Side-chain swaps in a minibinder for a bacterial GIY-YIG domain-containing protein

Target sequence: MNSYFVYIVRCSDEAYYTGITNDIDRRISEHNFGIDSKCFTFKRRPVELVYSEYFSNVKDAISMEKRIKGWTRKKKEALIKGDFEELVRLSKKGSHTSTGSV

Starting binder, 75 residues: EPLVLGSLVFRDRRELRAFARRNPGEFEPALEEAIRESRQLRRAARRNRRARRAFRQLSKVLVDAVFSDDDDDDQ

The binder's second and third helices lie against a mostly helical face of the target, with nonpolar Met64, Trp71, Phe84, Leu87 and Val88 flanked by charged Glu53, Arg67 and Glu85. All structures and binding outcomes here are computed, not measured. Each variant is compared with the parent sequence, the best design up to that point.

1. Is a variant with tyrosine in place of Phe55 and histidine in place of Arg56 worth pursuing? In helix 3, Phe55 rests on target Gly82, while Arg56 has no lasting contact. Yes, predicted binding is far better, and both swaps carry forward. Tyr55 lies against target Phe84, and His56 and binder Ser59 hydrogen-bond to target Glu53. Aromatic packing and the new bonds may both contribute.

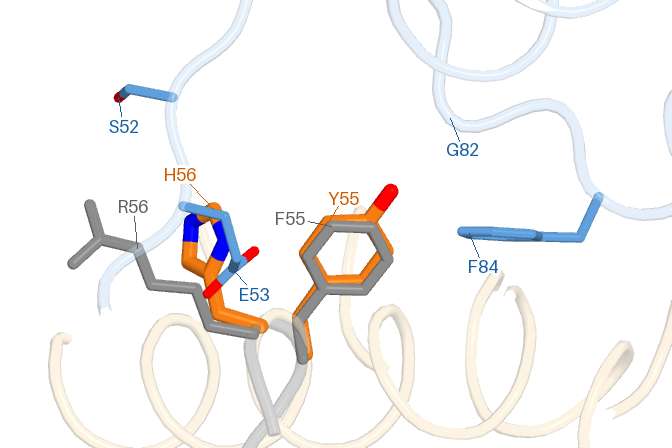
Tyrosine at 55 and histidine at 56 near target Glu53, Gly82 and Phe84, with old side chains gray, new ones orange and target residues blue. These views use one predicted model apiece and draw its polar contacts as dashes; the text follows the consensus of the predictions, so the two can differ.

2. How does binding compare with arginine in place of His56, which bonds to target Glu53, and leucine in place of Asp70, which grazes target His96? It is predicted to be far weaker. Leu70 meets target Ser91, but both hydrogen bonds to Glu53 disappear, and binder Phe67 leaves target Leu87 and Ser91. Despite its favorable charge, arginine may fit beside Glu53 less well than compact histidine.

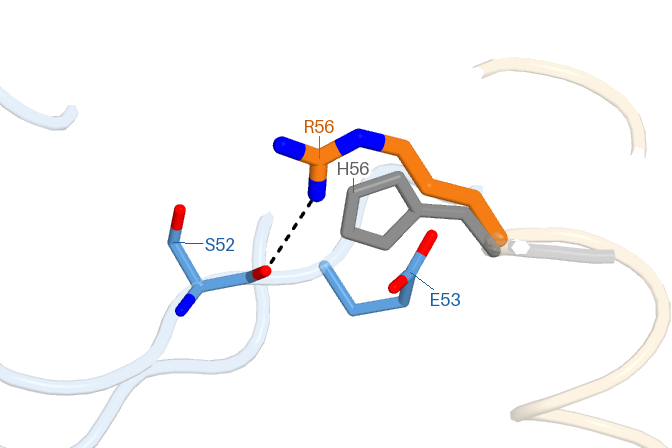
Arginine in place of His56, with target Ser52 and Glu53.

3. Would tyrosine in place of Arg39, glutamine for Tyr55, arginine for Lys60 and alanine for Asp74 be a step backward? Arg39 and Lys60 form salt bridges with target Glu85 and Glu53, Tyr55 meets target Phe84, and Asp74 is free. Yes, predicted binding worsens greatly, with no reliable placement on the target. Losing a salt bridge and an aromatic contact together could be responsible.

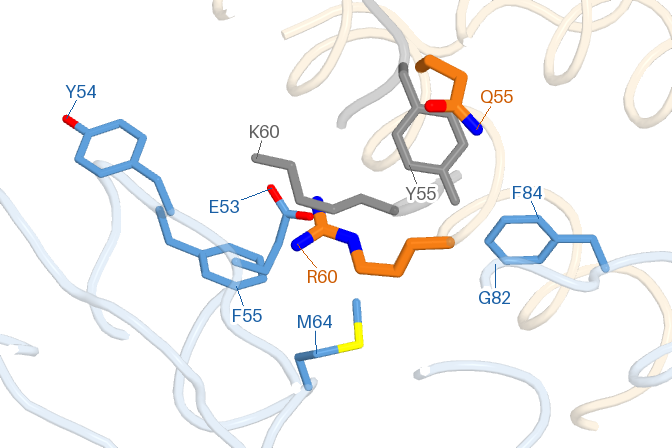
Arginine at 60 and glutamine at 55, overlaid on the parent's pose, near target Glu53, Phe55 and Phe84.

4. Is it worth putting methionine in place of Ser59, aspartate for Lys60, alanine for Val63 and tyrosine for Phe67? Ser59 and Lys60 bond to target Glu53, while Val63 and Phe67 share target Trp71. No, expected binding is far worse, and the docking is uncertain. Aspartate would plausibly repel Glu53 and alanine leave a gap, though no swap is isolated.

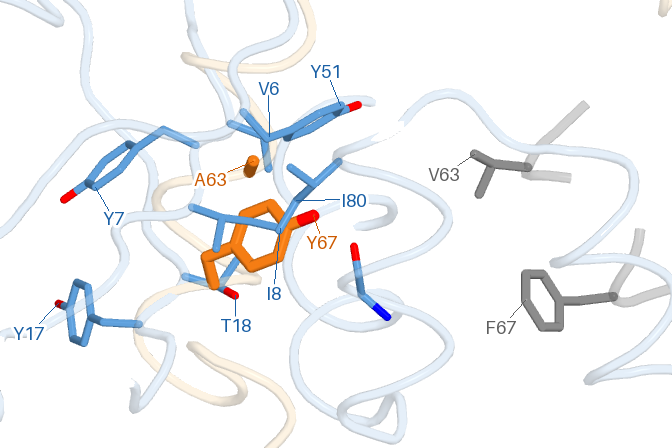
Tyrosine at 67 and alanine at 63, overlaid on the parent's pose, with target Tyr17, Tyr51, Lys76 and Ile80.

5. How does the binder fare with leucine in place of Ile35, which touches target Phe84 and Glu85 from helix 2, and glutamate in place of the unengaged Asp71? It is predicted to bind more weakly. Leu35 and binder Leu31 reach target Val88, and Glu71 stays free, but Ser59 loses its hydrogen bond and Phe67 leaves target Ser91. Extra packing on one helix may unsettle the other.

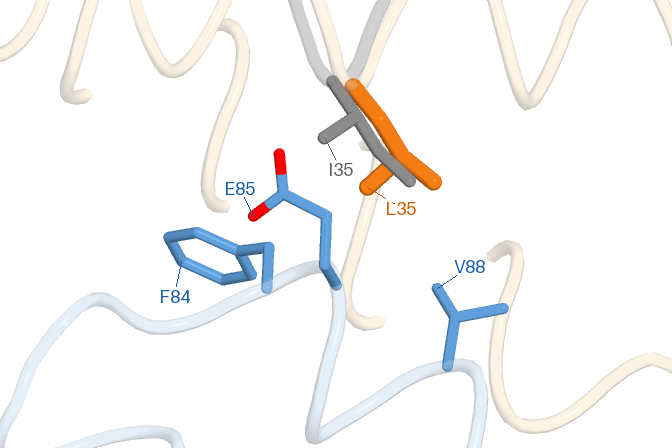
Leucine in place of Ile35, with target Phe84, Glu85 and Val88.

6. Would aspartate in place of Ser38, which brushes target Phe84, and proline in place of Val66, which sits on target Leu87 and Val88, set the binder back? Yes, computed binding falls sharply, and no dependable pose emerges. Proline probably disrupts helix 3, and aspartate brings charge to a nonpolar patch.

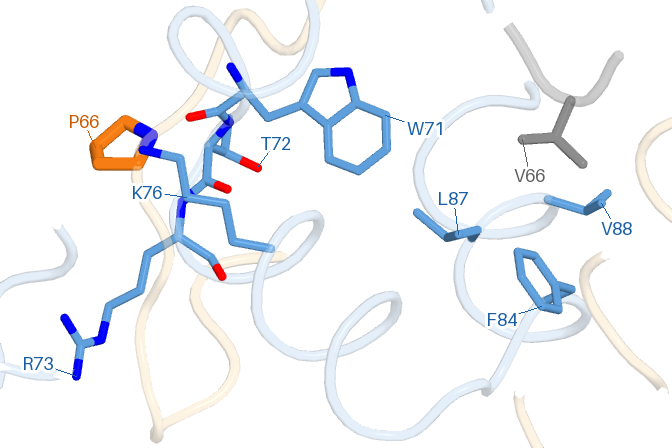
Proline at 66, overlaid on the parent's pose, with target Trp71, Phe84, Leu87 and Val88.

7. Is arginine in place of Lys60, with phenylalanine in place of the free Asp71, worth pursuing? Lys60 touches target Phe55, pairs with Glu53 and bonds to the Tyr54 backbone. No, predicted binding is worse. Arg60 keeps all these interactions and Phe71 finds no steady partner, so the contacts leave the loss unexplained.

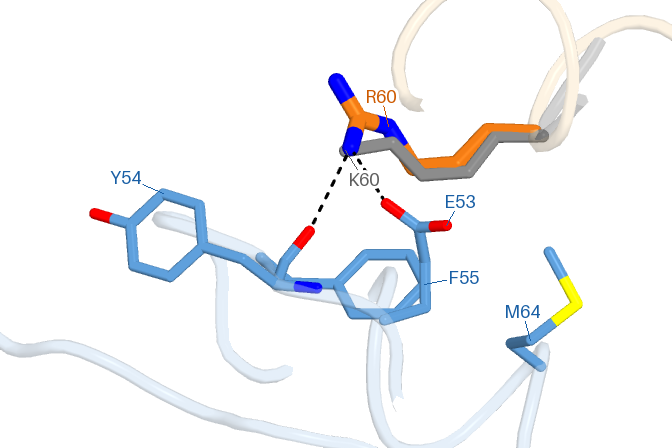
Arginine in place of Lys60, with target Glu53, Tyr54 and Phe55.

8. How does a variant bind with tyrosine in place of Arg17, isoleucine for Leu31, methionine for Ser59 and tyrosine for Asp70? Arg17 lies near the like-charged target Arg67, Leu31 and Asp70 skim target Val88 and His96, and Ser59 touches target Glu53 and Phe84. Far more weakly, by prediction, and without a trustworthy pose. Methionine may crowd the space serine occupies, but it never appears alone.

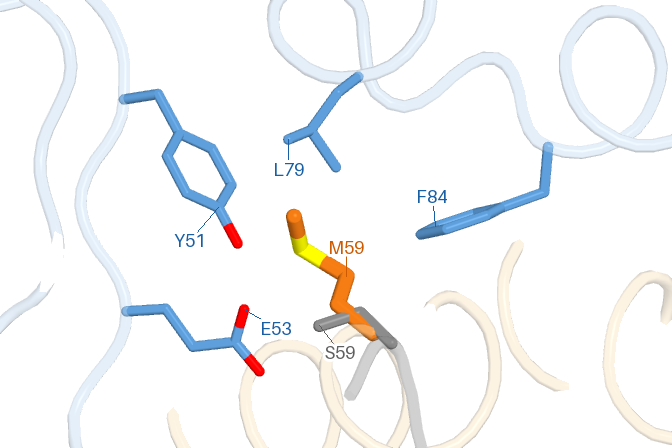
Methionine in place of Ser59, with target Tyr51, Glu53, Leu79 and Phe84.

9. Would arginine in place of His56, a partner of target Glu53, and tyrosine in place of Leu62, which lies on target Phe84, be a step backward? Yes, a large predicted one, leaving the placement unresolved. This second loss with arginine strengthens the case for His56, although tyrosine may also be too bulky at 62.

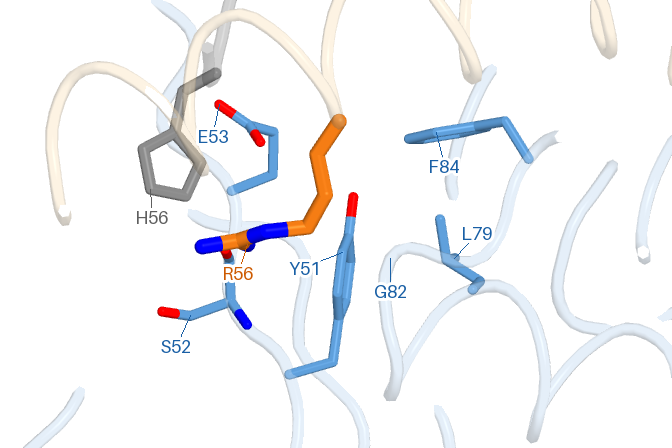
Arginine at 56, overlaid on the parent's pose, with target Tyr51, Ser52 and Glu53.

10. Is it worth putting serine in place of Arg13, methionine for Ile35, and tyrosine for both Arg39 and Phe67? On the target, Arg13 approaches Arg67, Ile35 touches Phe84 and Glu85, Arg39 pairs with Glu85, and Phe67 meets Trp71, Lys75, Leu87 and Ser91. No, modelled binding is far worse, with no convincing arrangement. Losing the Glu85 salt bridge is one plausible cause among several.

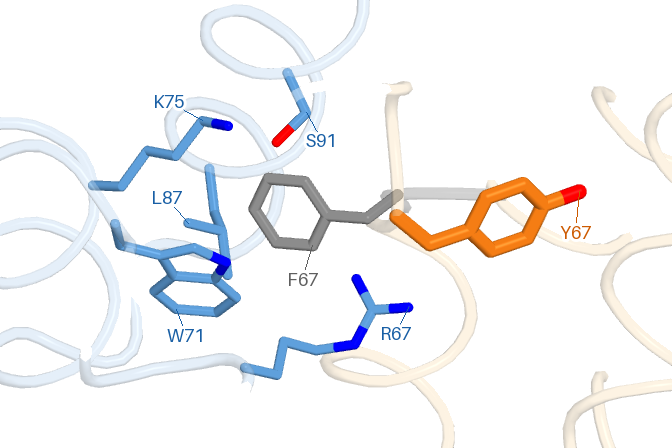
Tyrosine in place of Phe67, with target Trp71, Lys75, Leu87 and Ser91.

11. How does binding compare with alanine in place of Val66, which contacts target Leu87 and Val88, and glutamate in place of Asp70, at the fringe by target His96? It is predicted to be tighter, and both swaps join the parent sequence. Ala66 keeps valine's contacts and adds a backbone hydrogen bond to target Ser91, while Glu70 remains peripheral. Binder Arg13 bonds to target Ser63 and Leu31 reaches Val88, although Phe67 sheds much of its packing. Both new residues favor helices, and the smaller alanine may permit a closer approach.

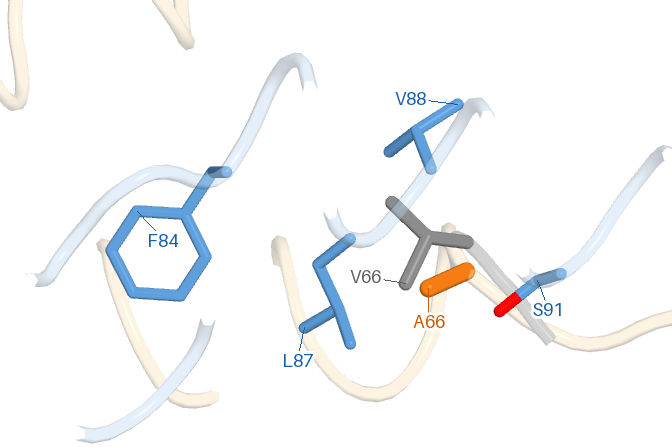
Alanine in place of Val66, with target Leu87, Val88 and Ser91.

12. Would methionine in place of Arg39 and isoleucine in place of Arg42 be a step backward? Arg39 pairs with target Glu85, and Arg42 bonds to the backbone of target Ile80 and Lys81. Yes, predicted binding worsens greatly. Both replacements only graze the target, and the binder shifts, restoring Phe67's packing but breaking Lys60's salt bridge. The arginines probably anchor helix 2 through bonds that nonpolar side chains cannot make.

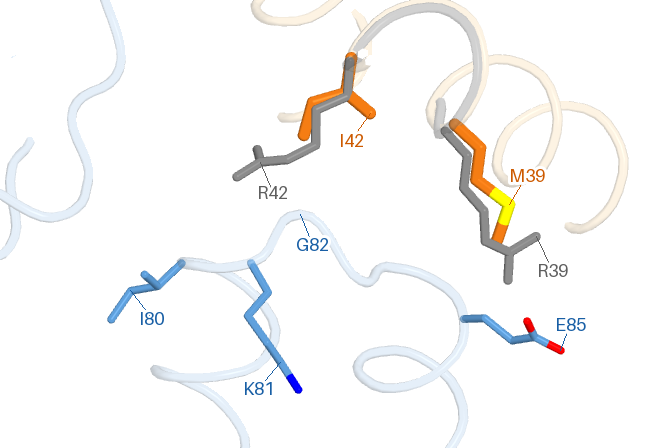
Methionine at 39 and isoleucine at 42, with target Ile80, Lys81, Gly82 and Glu85.

13. Is a variant with lysine in place of Arg13, alanine for Phe19 and aspartate for Glu28 worth pursuing? Arg13 bonds to target Ser63, Phe19 has no steady target contact, and Glu28 pairs with target Lys92. No, expected binding is far worse, and the pose is uncertain. Aspartate may fall short of Lys92, or removing phenylalanine may loosen the binder's own fold.

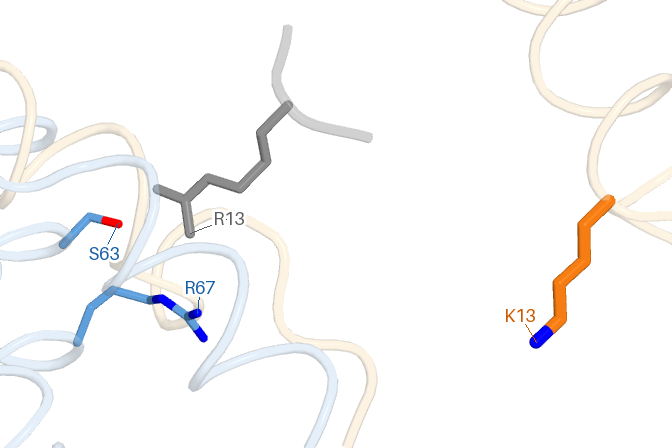
Lysine at 13, overlaid on the parent's pose, with target Ser63 and Arg67.

14. How does the binder fare with lysine in place of Arg13, glutamate for Asp64 and leucine for Asp69? Arg13 bonds to target Ser63, and neither aspartate is engaged. It is predicted to bind more tightly, and all three swaps stay. Lys13 and Glu64 form salt bridges with target Asp60 and Arg67, and Leu69 rests on target Ser91 and Lys92. Binder Glu70 now bonds to target Trp71 and Lys75, though Ala66 loses its hydrogen bond. Better charge pairing probably helps, and the previous loss now points toward the swaps at 19 or 28.

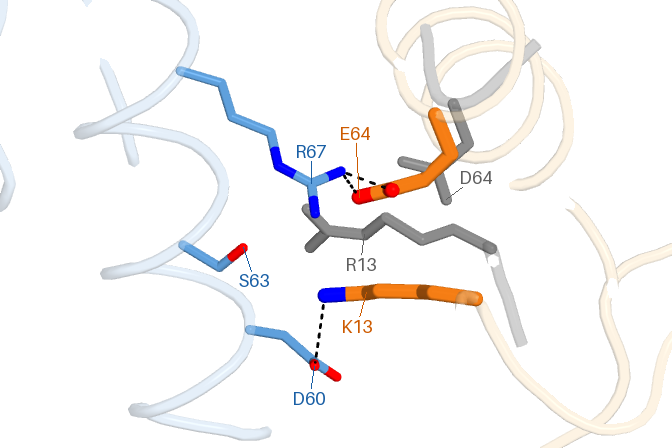
Lysine at 13 and glutamate at 64, with target Asp60, Ser63 and Arg67.

15. Would asparagine in place of both Glu1 and Leu69, aspartate for Ser59 and threonine for Glu70 set the binder back? Glu1 is free, Ser59 touches target Phe84, Leu69 meets target Ser91 and Lys92, and Glu70 bonds to target Trp71 and Lys75. Yes, computed binding drops steeply, with no reliable docking. A likely contributor is Asp59, which would put negative charge near target Glu53 and Phe84.

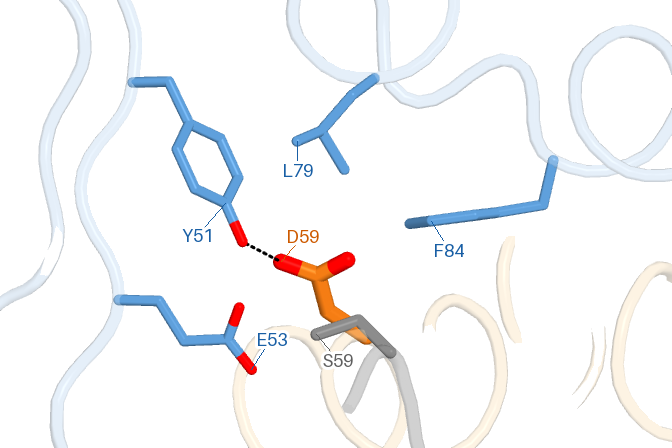
Aspartate in place of Ser59, with target Tyr51, Glu53, Leu79 and Phe84.

16. Is it worth putting alanine in place of Ile35 and glutamine in place of Glu1, Phe67 and Glu70? Glu1 is free; on the target, Ile35 touches Phe84, Glu85 and Val88, Phe67 touches Arg67, and Glu70 bonds to Trp71 and Lys75. Not for binding, which is predicted to be about unchanged, so the parent sequence stays. Ala35 loses Val88 and Gln70 loses both bonds, but Gln67 bonds to Trp71 and binder Glu32 pairs with target Lys92. These gains and losses may cancel.

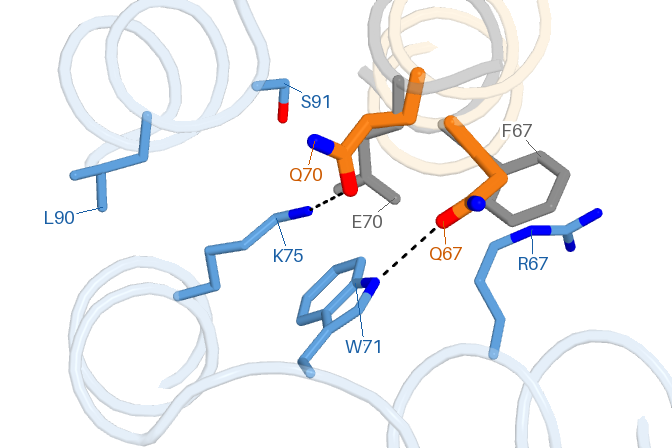
Glutamine at 67 and 70, with target Arg67, Trp71, Lys75 and Ser91.

17. How does binding compare with arginine in place of Ala18, histidine for Arg47, isoleucine for Val63 and alanine for Asp73? Val63 contacts target Met64 and Trp71, Asp73 brushes target Lys93, and the others lack steady partners. It is predicted to be tighter, and all four swaps are kept. Ile63 also reaches target Leu79, and binder Phe67 gains Met64 and Trp71, although Lys60 and Glu64 lose their salt bridges. Arg18 and His47 stay free, and Ala73 makes only glancing contact. Fuller nonpolar packing is the likeliest explanation, though isoleucine is not tested alone.

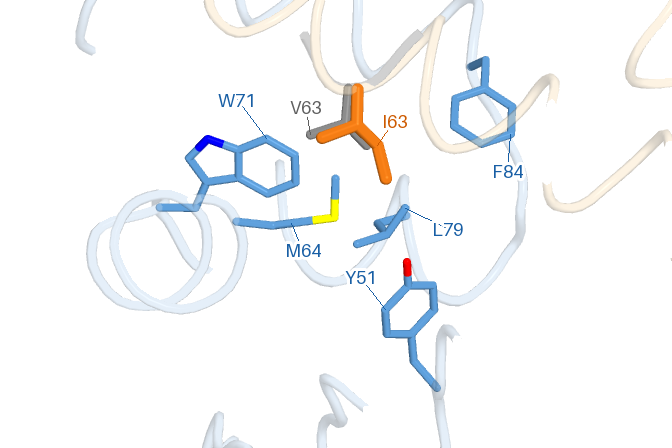
Isoleucine in place of Val63, with target Met64, Trp71, Leu79 and Phe84.

This last variant is the best overall, with a confidently modelled interface and far better predicted binding than the start: EPLVLGSLVFRDKRELRRFARRNPGEFEPALEEAIRESRQLRRAARHNRRARRAYHQLSKVLIEAAFSLEDDADQ

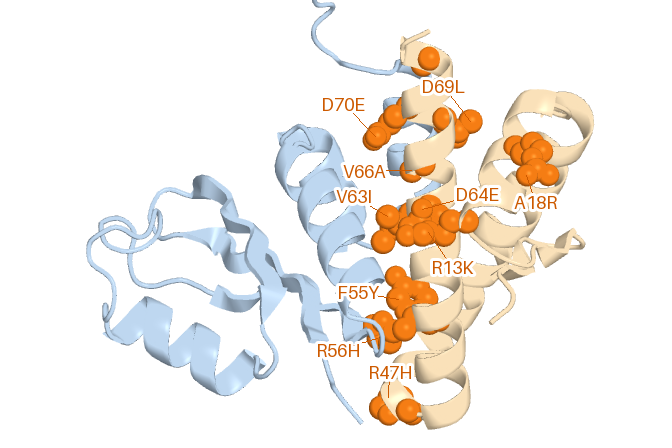
The final complex, target pale blue and binder pale orange, with side chains that differ from the start as orange spheres.

The predictions favor a mostly nonpolar center. Binder Ile35, Tyr55, Leu62 and the small Ser59 surround target Phe84, Ile63 fits against target Met64, Trp71 and Leu79, and Ala66 and Leu69 cover target Leu87 and Val88. Binder Phe67 adds packing, although glutamine there is tolerated alongside other swaps.

Around that center, the predictions favor matched polar partners: histidine at 56 and lysine at 60 beside target Glu53, arginine at 39 for Glu85, and arginine at 42 for the Lys81 backbone. They also favor lysine at 13 for target Asp60, glutamate at 28 for Lys92, and glutamate at 70 for Arg67, Trp71 and Lys75.

They argue against arginine at 56, bulk or negative charge at 59, acid at 60, proline within helix 3, and nonpolar replacements for Arg39 and Arg42. Because every variant combines swaps, each of these preferences remains an inference.